# A minibinder at the strand edge of a CYTH domain

The starting design is a 73-residue minibinder with four strands, set against a CYTH domain-containing protein from Pseudomonadota. All structures and changes in binding described here are computed predictions, and none has been measured.

Target sequence: MPIENERKFVLNDDGNVEPRLAKAPDVTSSFLRQAYLDAPGLRIRSVQIGRQLKHIFTYKREIAGQVVEIETEIAAADFESLWTQRRESLQKARYSWPDGRFHWDVDFFKTDDGRTYFAMAEVEMPENDTTPPPLAARLAPHFLAEAPHRDPRFTSKRLSDPVFAEALLAGIRAKGRVE

Starting design: SVNIVRIRAKENPKIKQEGKDKPYELPKGESKEFRVLSLSLEKDKDGDLYVSLKLKDDDGNKFEYKIPFPKDK

Predicted starting complex, target first:
């Protein structure tokens, strides 16, 4: 079984985490609009960093034991055309920084009117790295629980539903762990 | 660049190549990179949606990859 190359950490957002990350000089802020389309494995995402906007088309499928991976920037018009075929959609503010051989992303999932309903950090580990990092020191005071490996409840697709995500978060807060 | 196909199993993926009688097949365990020339959302003869990607390799050969949407719509 291949080793999972990322870890996910649910954060207890007290309203101060995002502003601190936004001010940090080593942190890149981006705003993402994302949709999962009716075609399985097909995702589109717009990424805004400052005044720059780009649109990413991602398709990943294993069909009859064959892996197809497509990721490319697409024109805004093509993004908008594909957006009409969305099933699950979400928006989130993302805060990213490198940490030696690791890469951190912290996502604040937002309702349409901009309210944060779920906050989660992900650390991407290098290929074949089996040594987990410590939780980043800037995140440690806000740690609530680590998500189990490959748990589908902690995918952006599932967390795109604020009702589901809020219930998941409430359960984690009540128990102090993921069940 | 775009990584379009990664092969891990028994059958080679088949990618339609313009001007050829048979599709292009990748050898097992290999991948091929393409530049994306265009993307369009189209309907097939039955009215079912698909995404068509027009691709070009480093040698100038042109290909099409189709991603179908489910037919129950």

The binder's first strand and the loop after it lie beside target Q66 and V67. Its other strands cover a largely hydrophobic face: binder L39, V51, L53 and I67 gather around target F57, while binder Y65 meets target Y59, V68 and I70. In the binder's tail, F69, P70 and K73 reach the target loop running from L37 to P40.

## The hydrophobic face around target F57

Step 1 makes two binder mutations, L to M at position 49 and I to K at position 67. After them, the binder is predicted to hold the target far more loosely than the starting design does. Binder L49 only grazes target Q85, whereas I67, on the fourth strand, rests against target F57 and Y59. The variant has no reliable pose. Burying a lysine's charge against those rings is a likely cost, though the two mutations are not separated. Neither is kept.

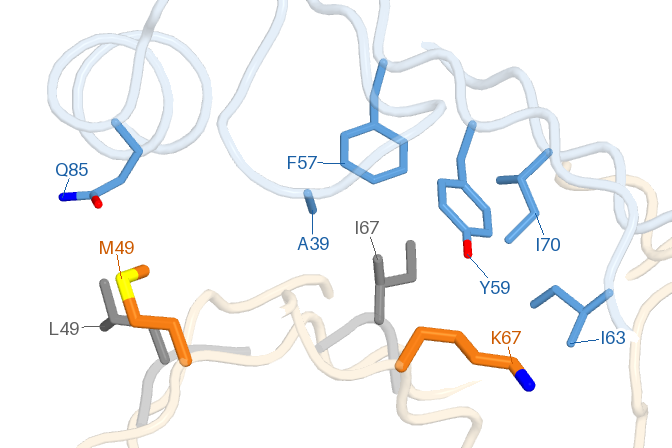
I to K at position 67 and L to M at position 49, overlaid on the earlier pose near target F57, Y59 and Q85, with old side chains gray, new ones orange and target residues blue. Only one of the repeated predictions is pictured each time, with dashes for its possible hydrogen bonds; only those that persist from model to model count as bonds in the text.

Step 2 combines L to N at position 39 with Y to F at position 65. Against the current lead, still the starting design, the variant loses heavily on predicted affinity. Binder L39, on the second strand, contacts target F57, D78 and L82, and asparagine would put a polar amide in that mostly nonpolar spot. Position 65 keeps its ring and loses only a hydroxyl. The leucine is the likelier loss, but the variant cannot be placed well enough to tell.

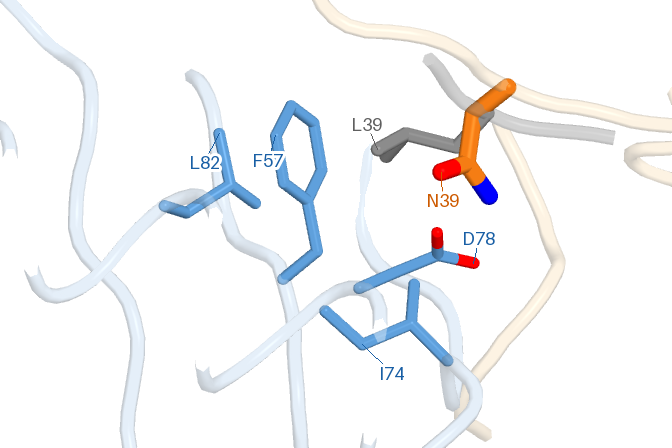
L to N at position 39, overlaid on the earlier pose beside target F57, I74, D78 and L82.

Step 3 changes I to D at position 67 alone. Set against the current lead, this variant is a far weaker binder in the prediction. No dependable pose remains once the isoleucine against target F57 and Y59 is gone. Aspartate is costly to strip of water, and together with the lysine variant it suggests that this site tolerates neither sign of charge.

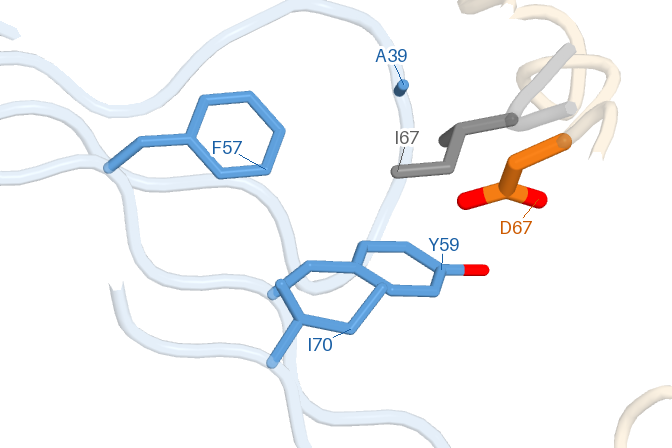
I to D at position 67, overlaid on the earlier pose beside target F57, Y59 and I70.

## The first strand and its surroundings

Step 4 changes R to H at position 8, in the binder's first strand. The variant is predicted to bind the target far better, and it becomes the current lead. The arginine leans on target V67, while the histidine residue forms a backbone-to-backbone hydrogen bond with it. Binder I4 gains a similar bond to target E71, and binder I7 and K10 gain packing against target Q66 and E62, respectively.

Arginine has the same backbone groups as histidine, so the effect is presumably indirect. The shorter, mostly neutral side chain may let the two strands settle edge to edge, as neighbours do in a sheet.

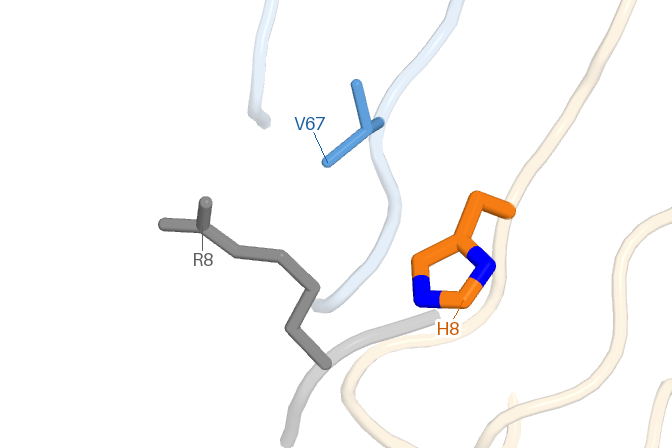
R to H at position 8 beside target V67, with the old binder overlaid on the new pose.

Step 5 brings A to F at position 9 and V to I at position 36. With both in place, the binder's modelled hold is much looser than the current lead's. Position 36 touches target T72 with either side chain. Binder A9 just brushes target G65, and phenylalanine finds no lasting contact. The bond from binder I4 to target E71 disappears, as does the packing of binder K10 and L53 against target E62 and I70.

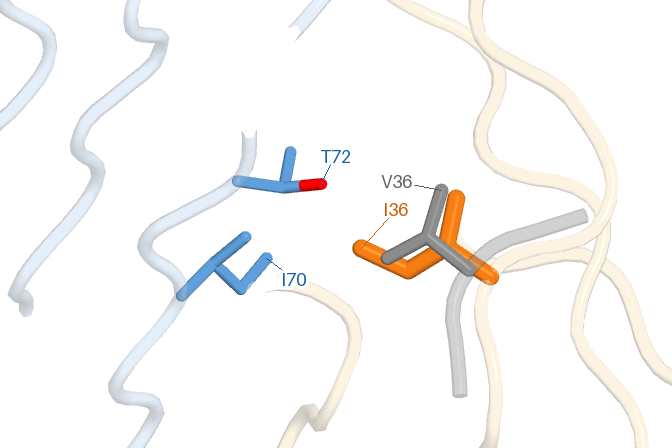
V to I at position 36, with target I70 and T72.

Step 6 changes only A to V at position 9. Against the current lead, it loses by a wide margin on computed affinity. Valine makes glancing contact with target V67, and binder L39 picks up target D78, but the contacts that binder I4, I7 and K10 gained in step 4 are undone. Both larger residues at position 9 accompany a loss of strand pairing, which suggests that alanine matters for its small size despite touching so little.

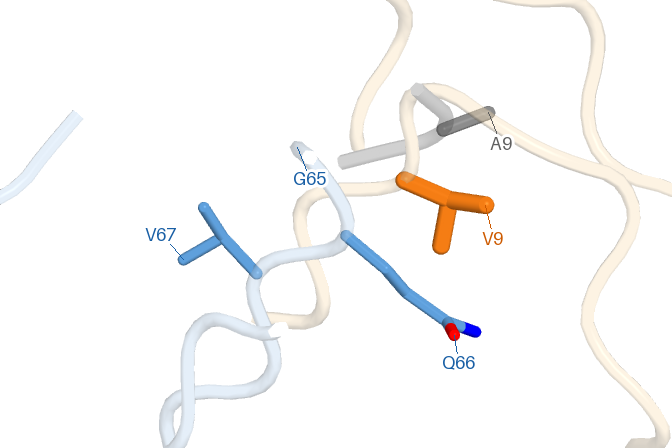
A to V at position 9, with target G65, Q66 and V67.

## Side chains across the sheet and tail

Step 7 pairs V to S at position 51 with F to L at position 69. The variant is predicted to be roughly equivalent to the current lead as a binder, and it is not carried forward. On the third strand, valine's contact with target F57 gives way to serine's faint touch on target I70. Meanwhile binder position 69 leaves target L37, D38, A39 and Q85 for F57 and Y59. The leucine may be covering aromatic surface that the valine vacates, so the tie could conceal offsetting effects.

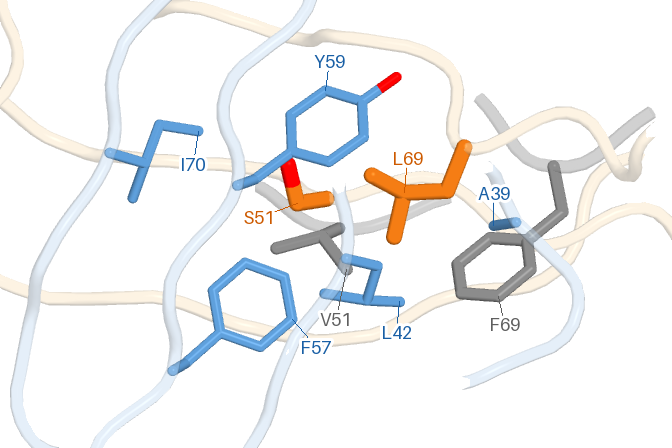
F to L at position 69 and V to S at position 51 near target F57, Y59 and I70, with the old binder overlaid on the new pose.

Step 8 changes I to L at position 7. The variant is expected to bind the target worse than the current lead. Binder I7 fits against target Q66 and V68, whereas leucine only skims target G65 through V67. Binder N3 also loses its hydrogen bonds to target T72 and E73, and binder I4 its bond to target E71. Isoleucine branches next to the backbone and favors an extended strand, which may explain why its isomer is a poor substitute here.

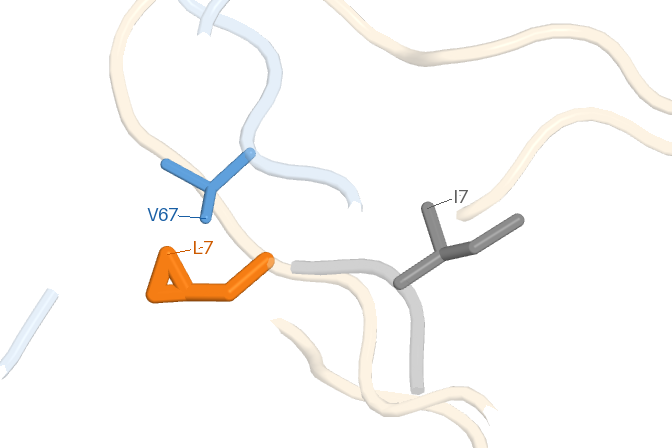
I to L at position 7 beside target V67, with the old binder overlaid on the new pose.

Step 9 introduces L to G at position 39 and P to D at position 70. Afterwards, the binder is predicted to grip far more loosely than the current lead does. Glycine removes the side chain that covers target F57 and I74. Aspartate replaces a proline lying against target D38 and P40, and could bring two negative charges together. Either might be responsible, and no trustworthy pose emerges to distinguish them.

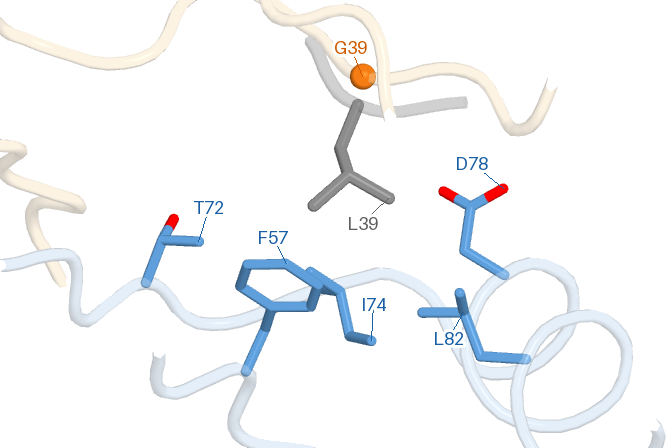
L to G at position 39, overlaid on the earlier pose beside target F57, I74 and L82.

## The loops at the rim

Step 10 makes two loop mutations, K to L at position 10 and D to R at position 72. The variant wins on predicted affinity and replaces the current lead. Binder K10 forms a salt bridge with target E62. Leucine gives that up, but keeps the backbone bond to target G65 and extends the packing from target E62 and V67 to G65 and Q66 as well.

Binder D72 has no persistent contact, while arginine lightly touches target D38. Broader packing and a better charge match are both plausible contributors, and neither can be credited alone.

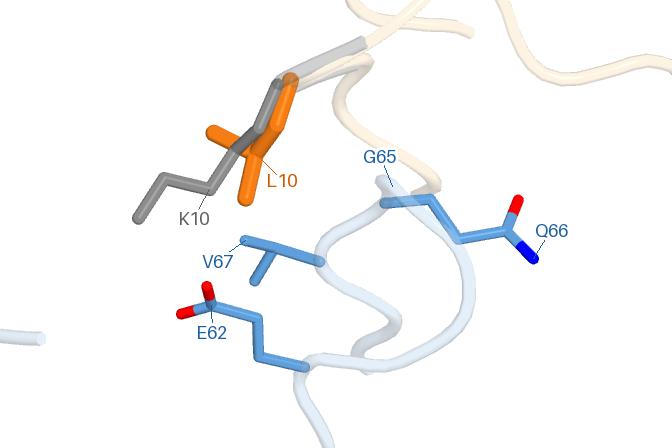
K to L at position 10, with target E62, G65, Q66 and V67.

Step 11 changes L to T at position 10 and F to N at position 69. Set against the current lead, the variant is modelled as a much weaker binder. Smaller, polar residues replace both the leucine beside target E62 and V67 and the ring against target L37, A39, L42 and Q85. Lost nonpolar packing is a reasonable inference, but the variant's placement is too uncertain to show new contacts.

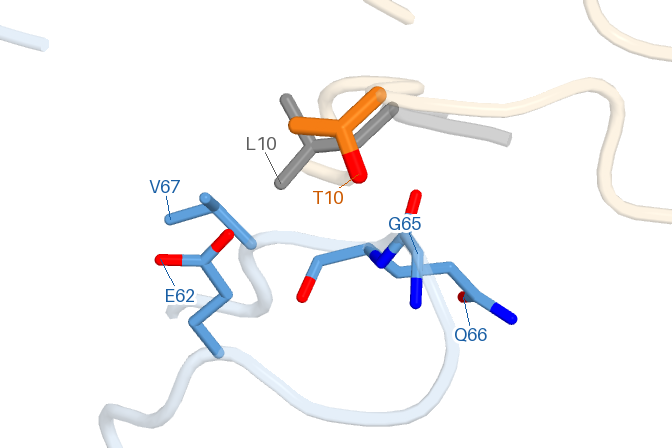
L to T at position 10, with target E62, G65, Q66 and V67.

Step 12 changes P to I at position 13. The variant is predicted to bind about as well as the current lead, which stays unchanged. Both side chains lie against target Q66, so this loop contact seems not to require proline's ring. Added packing of binder L53 and Y65 against target I70 and Y59 brings no evident benefit.

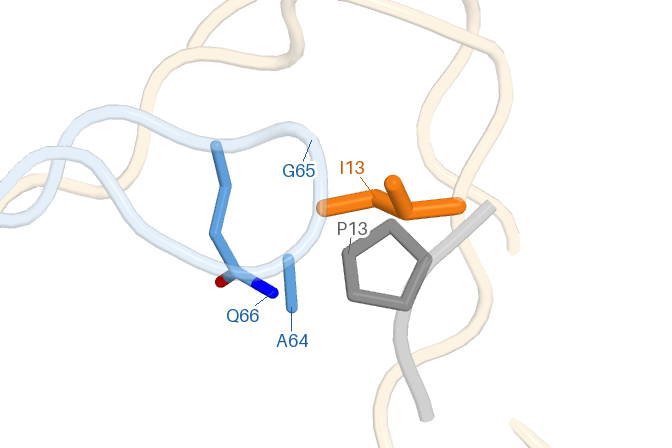
P to I at position 13, with target A64, G65 and Q66.

Step 13 combines V to A at position 5 with F to L at position 69. After these mutations, the binder is predicted to hold on more tightly than the current lead does, and both are carried forward. On the first strand, alanine preserves valine's contact with target I70. Binder L69 retains target L37 and Q85 but gives up A39 and L42.

Elsewhere, binder N3 regains a hydrogen bond to the backbone of target E73, binder L53 returns to target I70, and binder L39 trades target D78 for I74. Smaller side chains may help the sheet seat itself, though the contacts do not show which mutation matters.

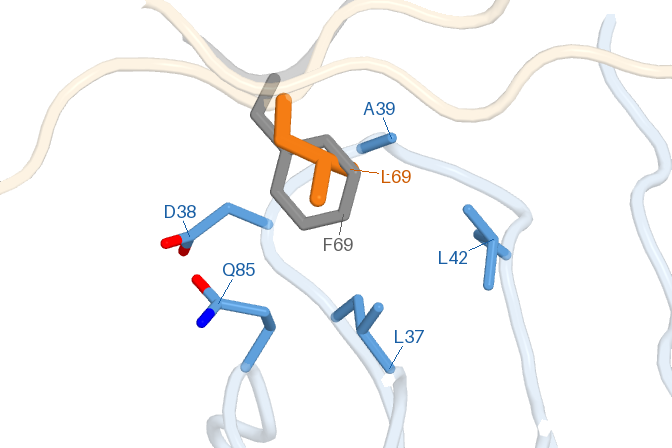
F to L at position 69, with target L37, A39, L42 and Q85.

Step 14 brings E to P at position 11 and P to L at position 70. Against the current lead, the variant loses greatly on modelled affinity. Binder E11 shares a backbone hydrogen bond with target G65, but proline, which has no backbone NH, makes no stable contact. Neighbouring binder L10 loses its own bond to G65 and its packing against target E62 and V67. Binder L70 gains a backbone bond to target D38, yet disruption of the loop after the first strand appears to outweigh it.

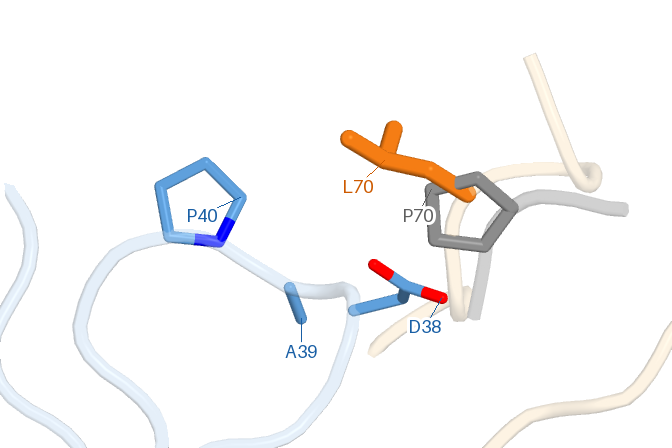
P to L at position 70, with target D38, A39 and P40.

Step 15 changes V to Y at position 51 and R to W at position 72. The variant is expected to bind worse than the current lead. In that lead, binder R72 forms a salt bridge with target D38 and hydrogen bonds to the backbone of target Q85 and R86, despite the nearby positive charge of target R87. Tryptophan exchanges these for packing against target L37, L82 and Q85. Binder Y51 keeps target F57 and adds L82, while binder I7, L49 and L69 each lose packing. The cost could lie in lost polar bonds, added bulk or both.

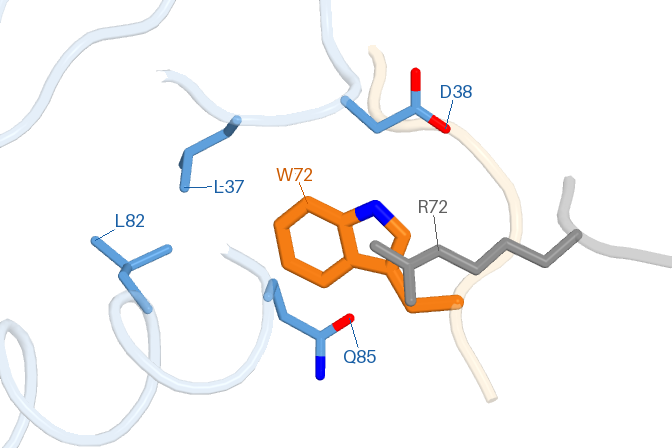
R to W at position 72 near target L37, D38, L82 and Q85, with the old binder overlaid on the new pose.

## The interface as a whole

The best design overall comes from step 13 and is predicted to bind far better than the start, with a confidently modelled interface. It carries V to A at position 5, R to H at position 8, K to L at position 10, F to L at position 69 and D to R at position 72.

Final design: SVNIARIHALENPKIKQEGKDKPYELPKGESKEFRVLSLSLEKDKDGDLYVSLKLKDDDGNKFEYKIPLPKRK

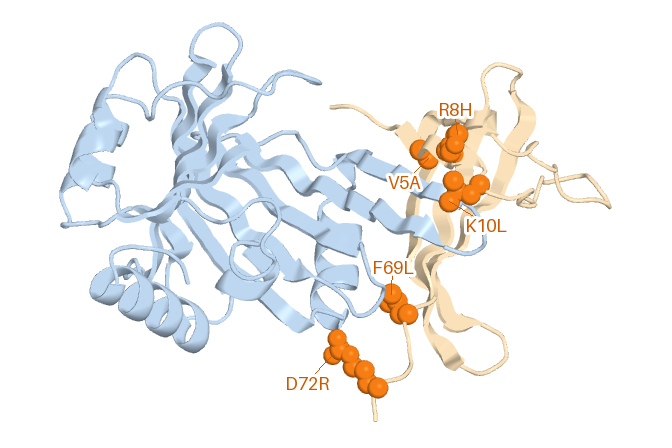
The final complex, with the target pale blue, the binder pale orange and side chains that differ from the start as orange spheres.

The predictions favor a binder that pairs its backbone with the target's strand edge, joining binder I4, R6 and H8 to target E71, E69 and V67, and binder L10 and E11 to target G65. Single mutations support isoleucine at binder position 7, histidine at 8 and a small alanine at 9. Alanine at 5 and leucine at 10 are favored only as members of pairs.

Beside that edge, the predictions favor nonpolar side chains over target F57 and Y59, most clearly isoleucine at binder position 67 and probably leucine at 39. In the binder's tail, they are consistent with a hydrophobic residue at 69 and an arginine at 72 facing target D38. They argue against charge at binder position 67 and extra bulk at 9 and, less certainly, against polar or absent side chains at 39 and proline at 11.